Side-chain swaps in a minibinder against a putative homing endonuclease

A loop tryptophan is the most distinctive residue of this site on a putative homing endonuclease from Candidatus Woesebacteria bacterium RBG_13_36_22. The binder has 87 residues and meets the site mainly through two helices. Nothing here is measured: all structures and all effects on binding are computed.

Target sequence, possibly one domain of the protein: MKIDRAKVYDKYGGHCAYCGVIITIKQMQVDHLWPLCLSYRLPEVNLNRSENLMPSCRKCNNHKHRMQLEMWRSELALQVTRLRKNTQFDRALRFGQVKITECRIVFYFESVIGV

Starting binder: MSKKKKLSKEEKKELKKIIQKLFDIYMKLQSEQLKVIKKFKKKAKKNGKLSKKDKEEAKAILEVFNAEIRVLDLAMQNLEYEIYPDQ

This is the structural model for those sequences.
Amino acid sequence: MKIDRAKVYDKYGGHCAYCGVIITIKQMQVDHLWPLCLSYRLPEVNLNRSENLMPSCRKCNNHKHRMQLEMWRSELALQVTRLRKNTQFDRALRFGQVKITECRIVFYFESVIGV
Amino acid sequence: MSKKKKLSKEEKKELKKIIQKLFDIYMKLQSEQLKVIKKFKKKAKKNGKLSKKDKEEAKAILEVFNAEIRVLDLAMQNLEYEIYPDQ
């Protein structure tokens, strides 16, 4: 199954589907929204169809790896909790150098934010 | 289907067919959501920005798509677990 990288790139106007950072087509990673590791268990499902192919920056692709989207959203939601255990980060919070914003994790492809 | 009952080969095959149908719906919703995203982004470029009313409309529409897609994602995960409970 041949993946058309140009079509994937154009889906979100040259932005990473997840974090929204602008990427070049050479920088783009093609991510399977429903991950490929499941194709072995569900061989009748065509995971290479265009609807399942997302343009991603390397950082998002690496962190999401083979997680299903909702599993990855949960991991992202825990990042600040984990950072607060770091002594340097906690000190920066106490001295007002950093402020925590509580928000839901919303991906670029899920909203019109960042137009 | 009860989690205490061992699924037969035929029952697993039928559940996989159901997952295939759910995946097709999931993909259709992703395609329709993309169309909505492109519609509002085109409107923003034409008008220079999205109005407050347009932002609220887009949010309402996309929240429905996001909820439907999330339910399908979880439903497929649950059915997959019924077939492969050790995962």

Every swap is in the binder. Each mutant is made from and compared with the baseline, the best design up to that point.

F23N+A44I is evaluated for its effect on binding, and the prediction is strongly unfavorable. In the baseline, F23 of helix 1 sits among target W34, V45, L47, R49 and N52, while A44 only grazes target V115. The mutant cannot be placed reliably, so its contacts are unknown. Replacing a ring with a small polar amide in partly hydrophobic surroundings is the likelier cause.

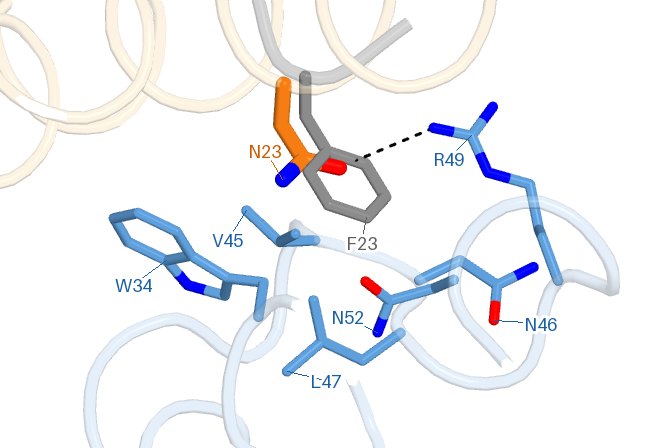
F23N near target W34, V45, L47 and R49, with the old side chain in gray, the new one in orange and target residues in blue. Dashes in these pictures mark polar contacts in a single prediction; the text counts only contacts that most of the models share.

With Q30R+Q77L, the binder is predicted to bind less readily. R30 in helix 1 keeps the contact with target L33 and reaches target F109, while L77 in helix 2 trades target W34 for M71 and stays against Q68. A charge between hydrophobic residues may be costly, but the two swaps are not separated.

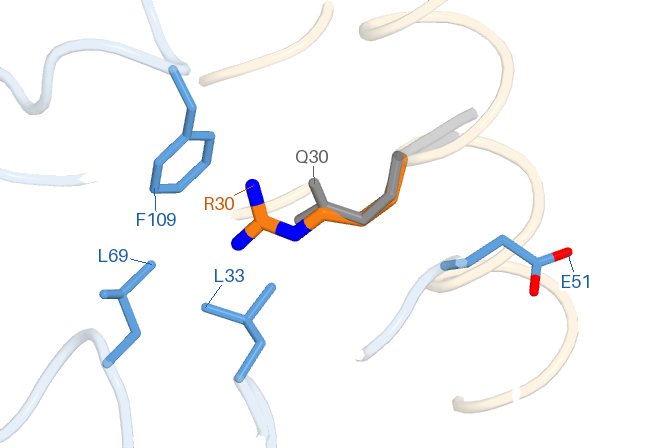
Q30R with target L33, E51, L69 and F109.

For N66Q+R70Y, modelled binding is weaker than that of the baseline. In helix 2, Q66 keeps the hydrogen bond to the target E110 backbone and adds one to target R104. Y70 still touches target E70 but cannot form the salt bridge that arginine makes. Losing that charge pair may outweigh relief from the nearby positive charges of target R73 and R104.

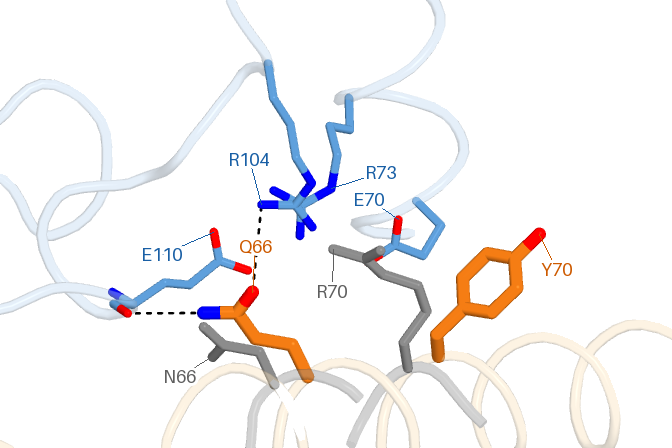
N66Q+R70Y with target E70, R73, R104 and E110.

What Y26D+Q87K does is reduce predicted binding. Y26 in helix 1 covers target L33 and W34, whereas D26 hardly reaches the tryptophan. At the binder's C-terminus, K87 loses the glutamine's hydrogen bond to target R41 and finds no lasting partner. Both changes are plausibly harmful, since a short acid covers a hydrophobic surface poorly and lysine is a poor partner for arginine.

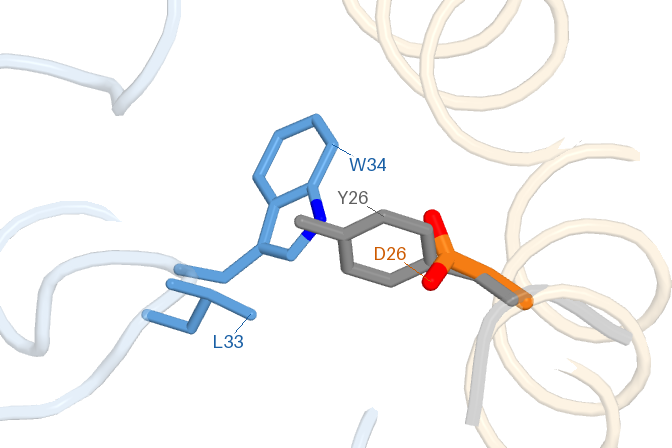
Y26D with target L33 and W34.

K41M+Y84H leaves predicted affinity about unchanged. M41 in helix 1 gives up the lysine's hydrogen bond to target Y108 and its contact with V115, only brushing target Y12 and G13. H84, in the binder's tail, stays against target R41 but no longer bonds to its backbone. Neither hydrogen bond appears essential, and the baseline is retained.

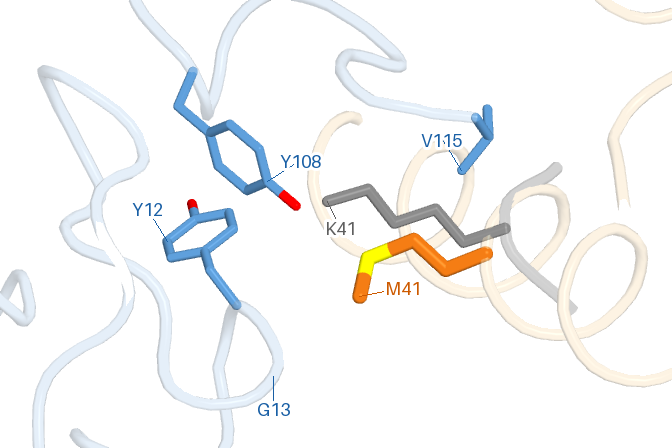
K41M with target Y12, G13, Y108 and V115.

The computed call on M76A+E80P is unfavorable. A76 still touches target W34, but P80 loses the glutamate's contact with target L38 and its salt bridge to R41. Binder Y84 and Q87 also lose part of their hold on that arginine. Proline lacks the backbone NH that a helix needs, so it may disturb the end of helix 2 and the tail beyond.

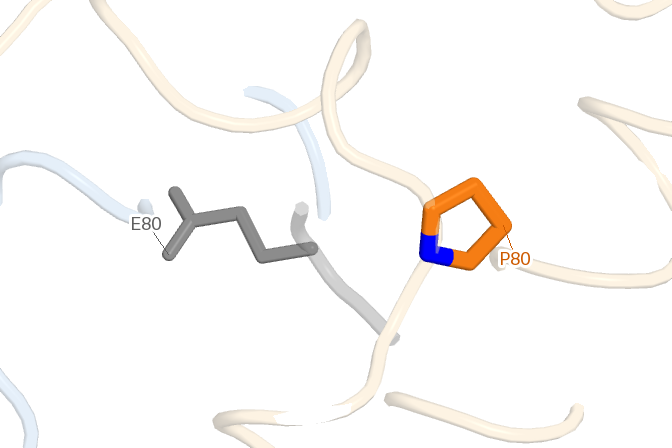
E80P, with the old binder laid onto the new pose and no target residue close enough to be drawn.

Carrying D24E+A44G+L50M+R70W, the binder is expected to bind less readily. E24 preserves the salt bridge to target R49, loop residue M50 preserves the contact with target V112, and G44 loses a marginal touch on target V115. W70 replaces the salt bridge to target E70 with a hydrogen bond. As with tyrosine, removing this positive charge may hurt, although glycine could also loosen helix 1.

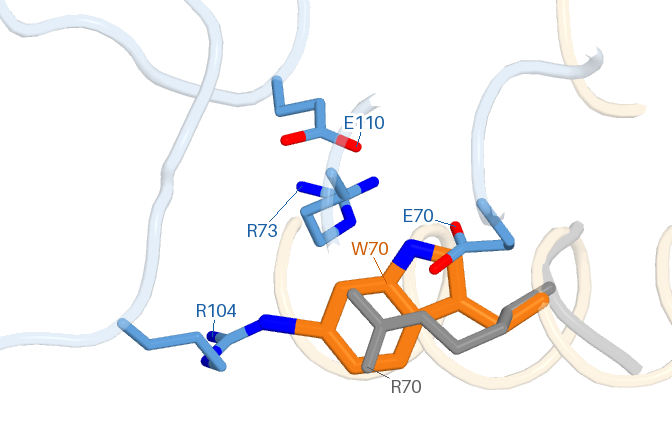
R70W with target E70, R73, R104 and E110.

Predicted binding of N66K+R70K is stronger than that of the baseline. K66 remains against target E110 but loses the backbone hydrogen bond and brings its charge near target R104. K70 touches target E70 without the salt bridge, yet is no longer close to the like charges of target R73 and R104. Binder Q33 gains a contact with target F109. The salt bridge is thus dispensable, and lysine may offer a positive charge with less repulsion, though the contacts explain the gain only partly. Both swaps enter the baseline.

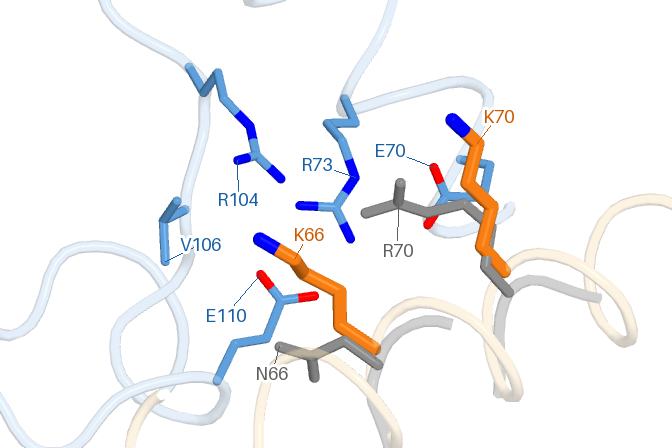
N66K+R70K with target E70, R73, R104 and E110.

The modelled effect of Q30I+E80Y is to boost binding. I30 puts a hydrophobic side chain against target L33 in place of a polar one. In this baseline E80 touches target L38 and hydrogen-bonds to Q68; Y80 gives up that bond and spreads across target L38, R41 and L42. A ring suits both the leucines and the long arginine side chain, so better nonpolar coverage is a reasonable explanation. Both swaps are carried forward, their separate shares unknown.

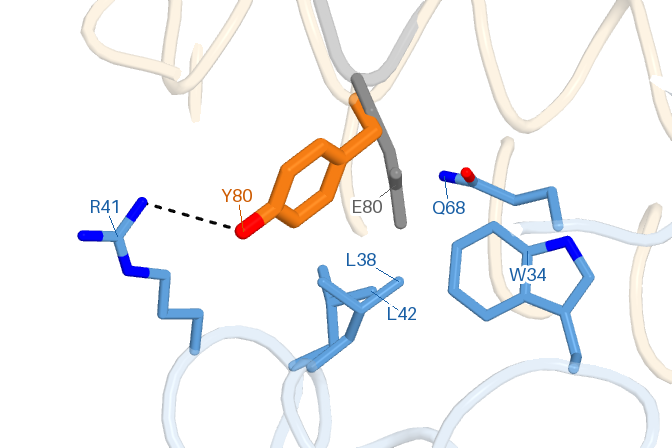
E80Y with target L38, R41, L42 and Q68.

D24N+S31G is predicted to have little effect on affinity. In helix 1, N24 turns the salt bridge with target R49 into a hydrogen bond, and position 31 stays at the fringe of target E51. A neutral polar partner seems sufficient for this arginine. The baseline stands.

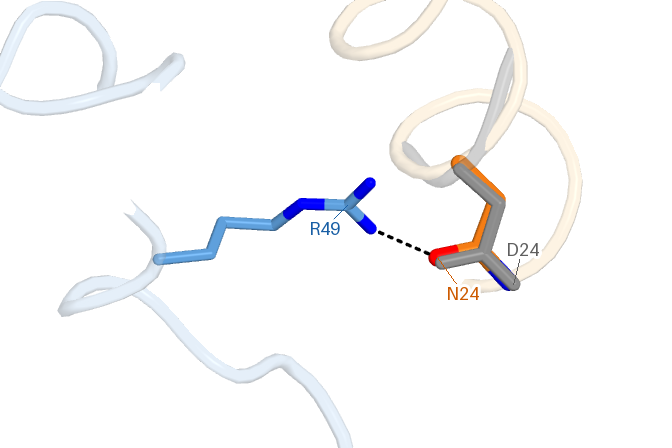
D24N with target R49.

On evaluation, L62K+K66R is predicted to be unfavorable. L62 in helix 2 rests against target S111, whereas K62 shifts to target E110 without forming a salt bridge. R66 keeps its own contact with that glutamate but lies close to target R104. The loss of leucine packing and the crowding of positive charges could each contribute.

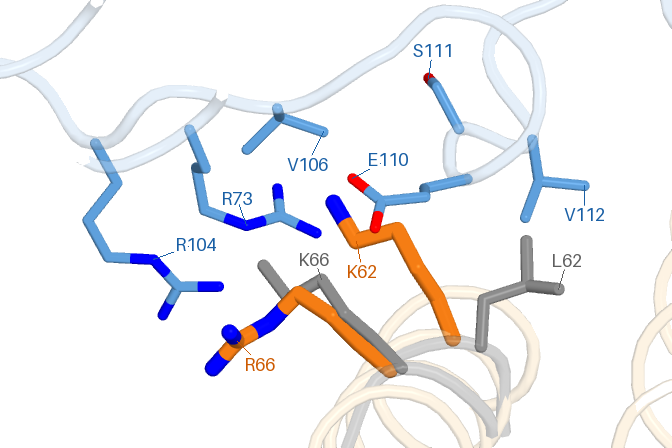
L62K+K66R with target R104, E110, S111 and V112.

Given L62G+E63G, the binder engages the target less readily in the model. G62 loses the contact with target S111, and G63 loses the glutamate's slight approach to target R104. Contacts change farther away too, with binder K16 leaving target L42 and binder I37 leaving target F109. Adjacent glycines probably make helix 2 less stable, in addition to removing the leucine's surface.

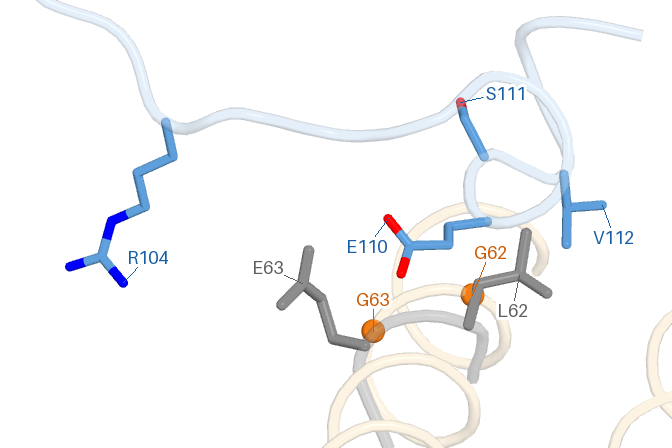
L62G+E63G with target R104, E110, S111 and V112.

For K16D+Y81I, computed binding is on par with the baseline. D16 in helix 1 no longer reaches target L42, and I81 in helix 2 drops a faint contact with target M71. Binder Q20 also loses its hydrogen bond to the target E44 backbone, and binder Y80 leaves target L42. These contacts appear to contribute little, and neither swap is kept.

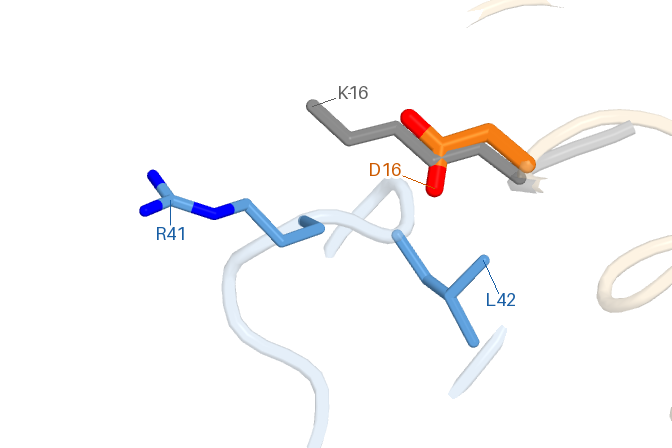
K16D with target R41 and L42.

Q20K+K55R+K66N+Q77T increases predicted binding. K20 in helix 1 lies against target E44 and V45 without the glutamine's backbone hydrogen bond, its charge perhaps suiting the glutamate. R55 loses a slight touch on target V115. N66 restores the starting residue and its hydrogen bond to the target E110 backbone, while the shorter T77 moves from target Q68 to M71. No single swap can be credited, but the reversion suggests that K66 is not needed for the earlier gain. All four enter the baseline.

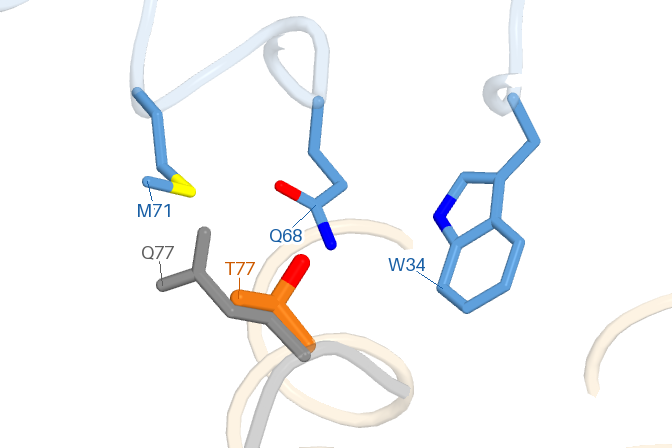
Q77T with target W34, Q68 and M71.

F23W+K41E+L74W+M76F brings a large predicted loss of affinity. W23 keeps the phenylalanine's neighbors and adds target R49, and F76 stays against target W34. E41 loses the hydrogen bond to target Y108, and W74 loses the leucine's contact with target E70. Nearby, binder Y26 leaves target L33 and binder D73 loses its bond to the target E70 backbone. The bulkier rings may shift the fit, two of them crowding the same target tryptophan, but the cause is not isolated.

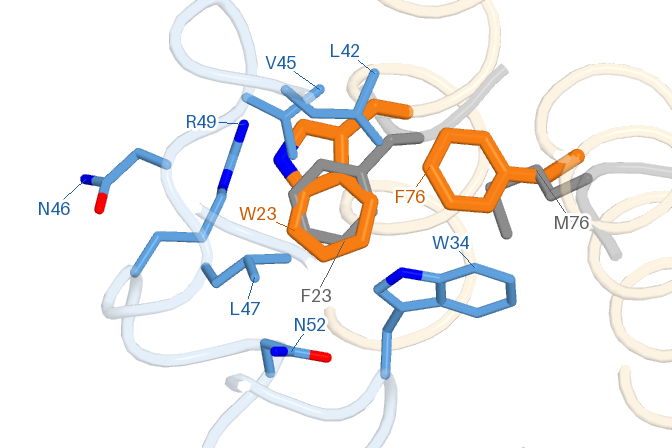
F23W+M76F with target W34, V45, L47, R49 and N52.

The prediction for S31Q+A44I is neutral. Q31 makes fuller contact with target E51 than serine does, and I44 merely skims target V112 in place of V115. The baseline is unchanged. Tolerance of A44I here points to F23N as the main problem in the first mutant, although the baselines differ.

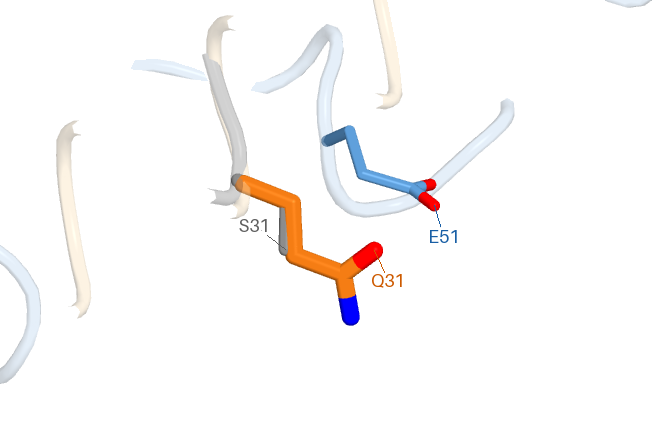
S31Q with target E51.

With Y26F+I30N+K70R+T77L, the binder is predicted to bind far less readily. F26 keeps the contact with target L33, but polar N30 scarcely touches it. R70 regains the salt bridge to target E70 along with its proximity to target R73 and R104. L77 moves from target M71 to Q68, and binder D73 and Y80 lose hydrogen bonds to target E70 and R41, respectively. Three positions favored in earlier gains are altered at once, so the loss may well be shared.

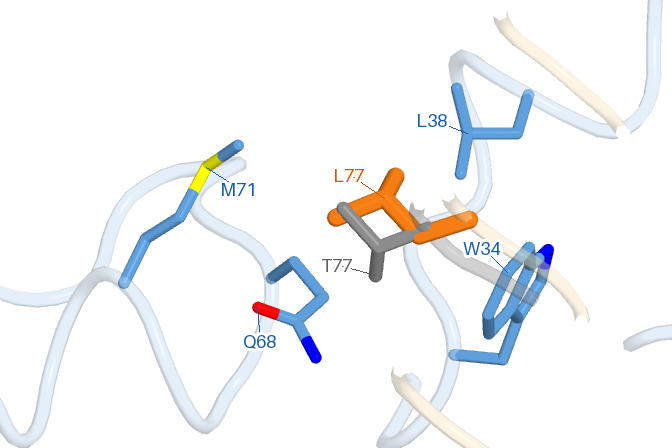
T77L with target W34, L38, Q68 and M71.

The best design overall is Q20K+Q30I+K55R+R70K+Q77T+E80Y relative to the start. Its modelled interface is confident, and its predicted binding is far better than that of the starting binder.

Final binder: MSKKKKLSKEEKKELKKIIKKLFDIYMKLISEQLKVIKKFKKKAKKNGKLSKKDREEAKAILEVFNAEIKVLDLAMTNLYYEIYPDQ

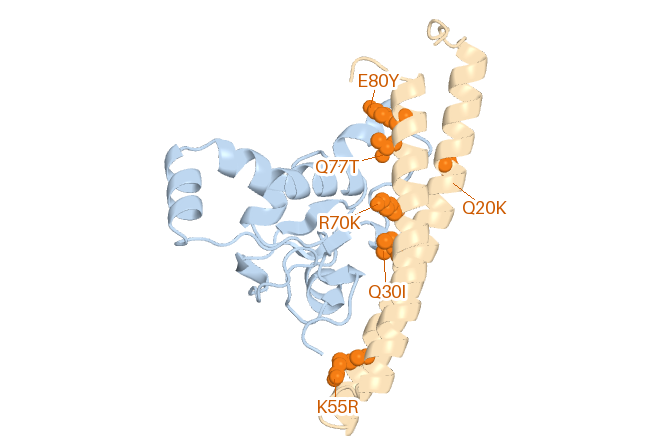
The final complex, with the target in pale blue, the binder in pale orange and side chains that differ from the start as orange spheres.

The predictions favor a hydrophobic center around target L33 and W34, with most of the evidence coming from combined swaps. On binder helix 1, they favor phenylalanine at 23, since mutants with asparagine or tryptophan there fare far worse, along with tyrosine at 26 and isoleucine at 30. On helix 2, they favor methionine at 76 against target W34, the small threonine at 77 beside target M71, and tyrosine at 80 across target L38 and R41.

Toward the other side of the site, the favored binder residues are leucine at 62 against target S111, asparagine at 66 bonding to the target E110 backbone, and lysine at 70 beside target E70. Binder position 24 accepts an acid or an amide opposite target R49, and positions 16, 31, 41, 44, 81 and 84 tolerate some change. The predictions argue against charged or polar replacements facing target L33, arginine near target R73 and R104, aromatic rings at binder 70, leucine at binder 77, several bulky additions at once, and proline or paired glycines in helix 2.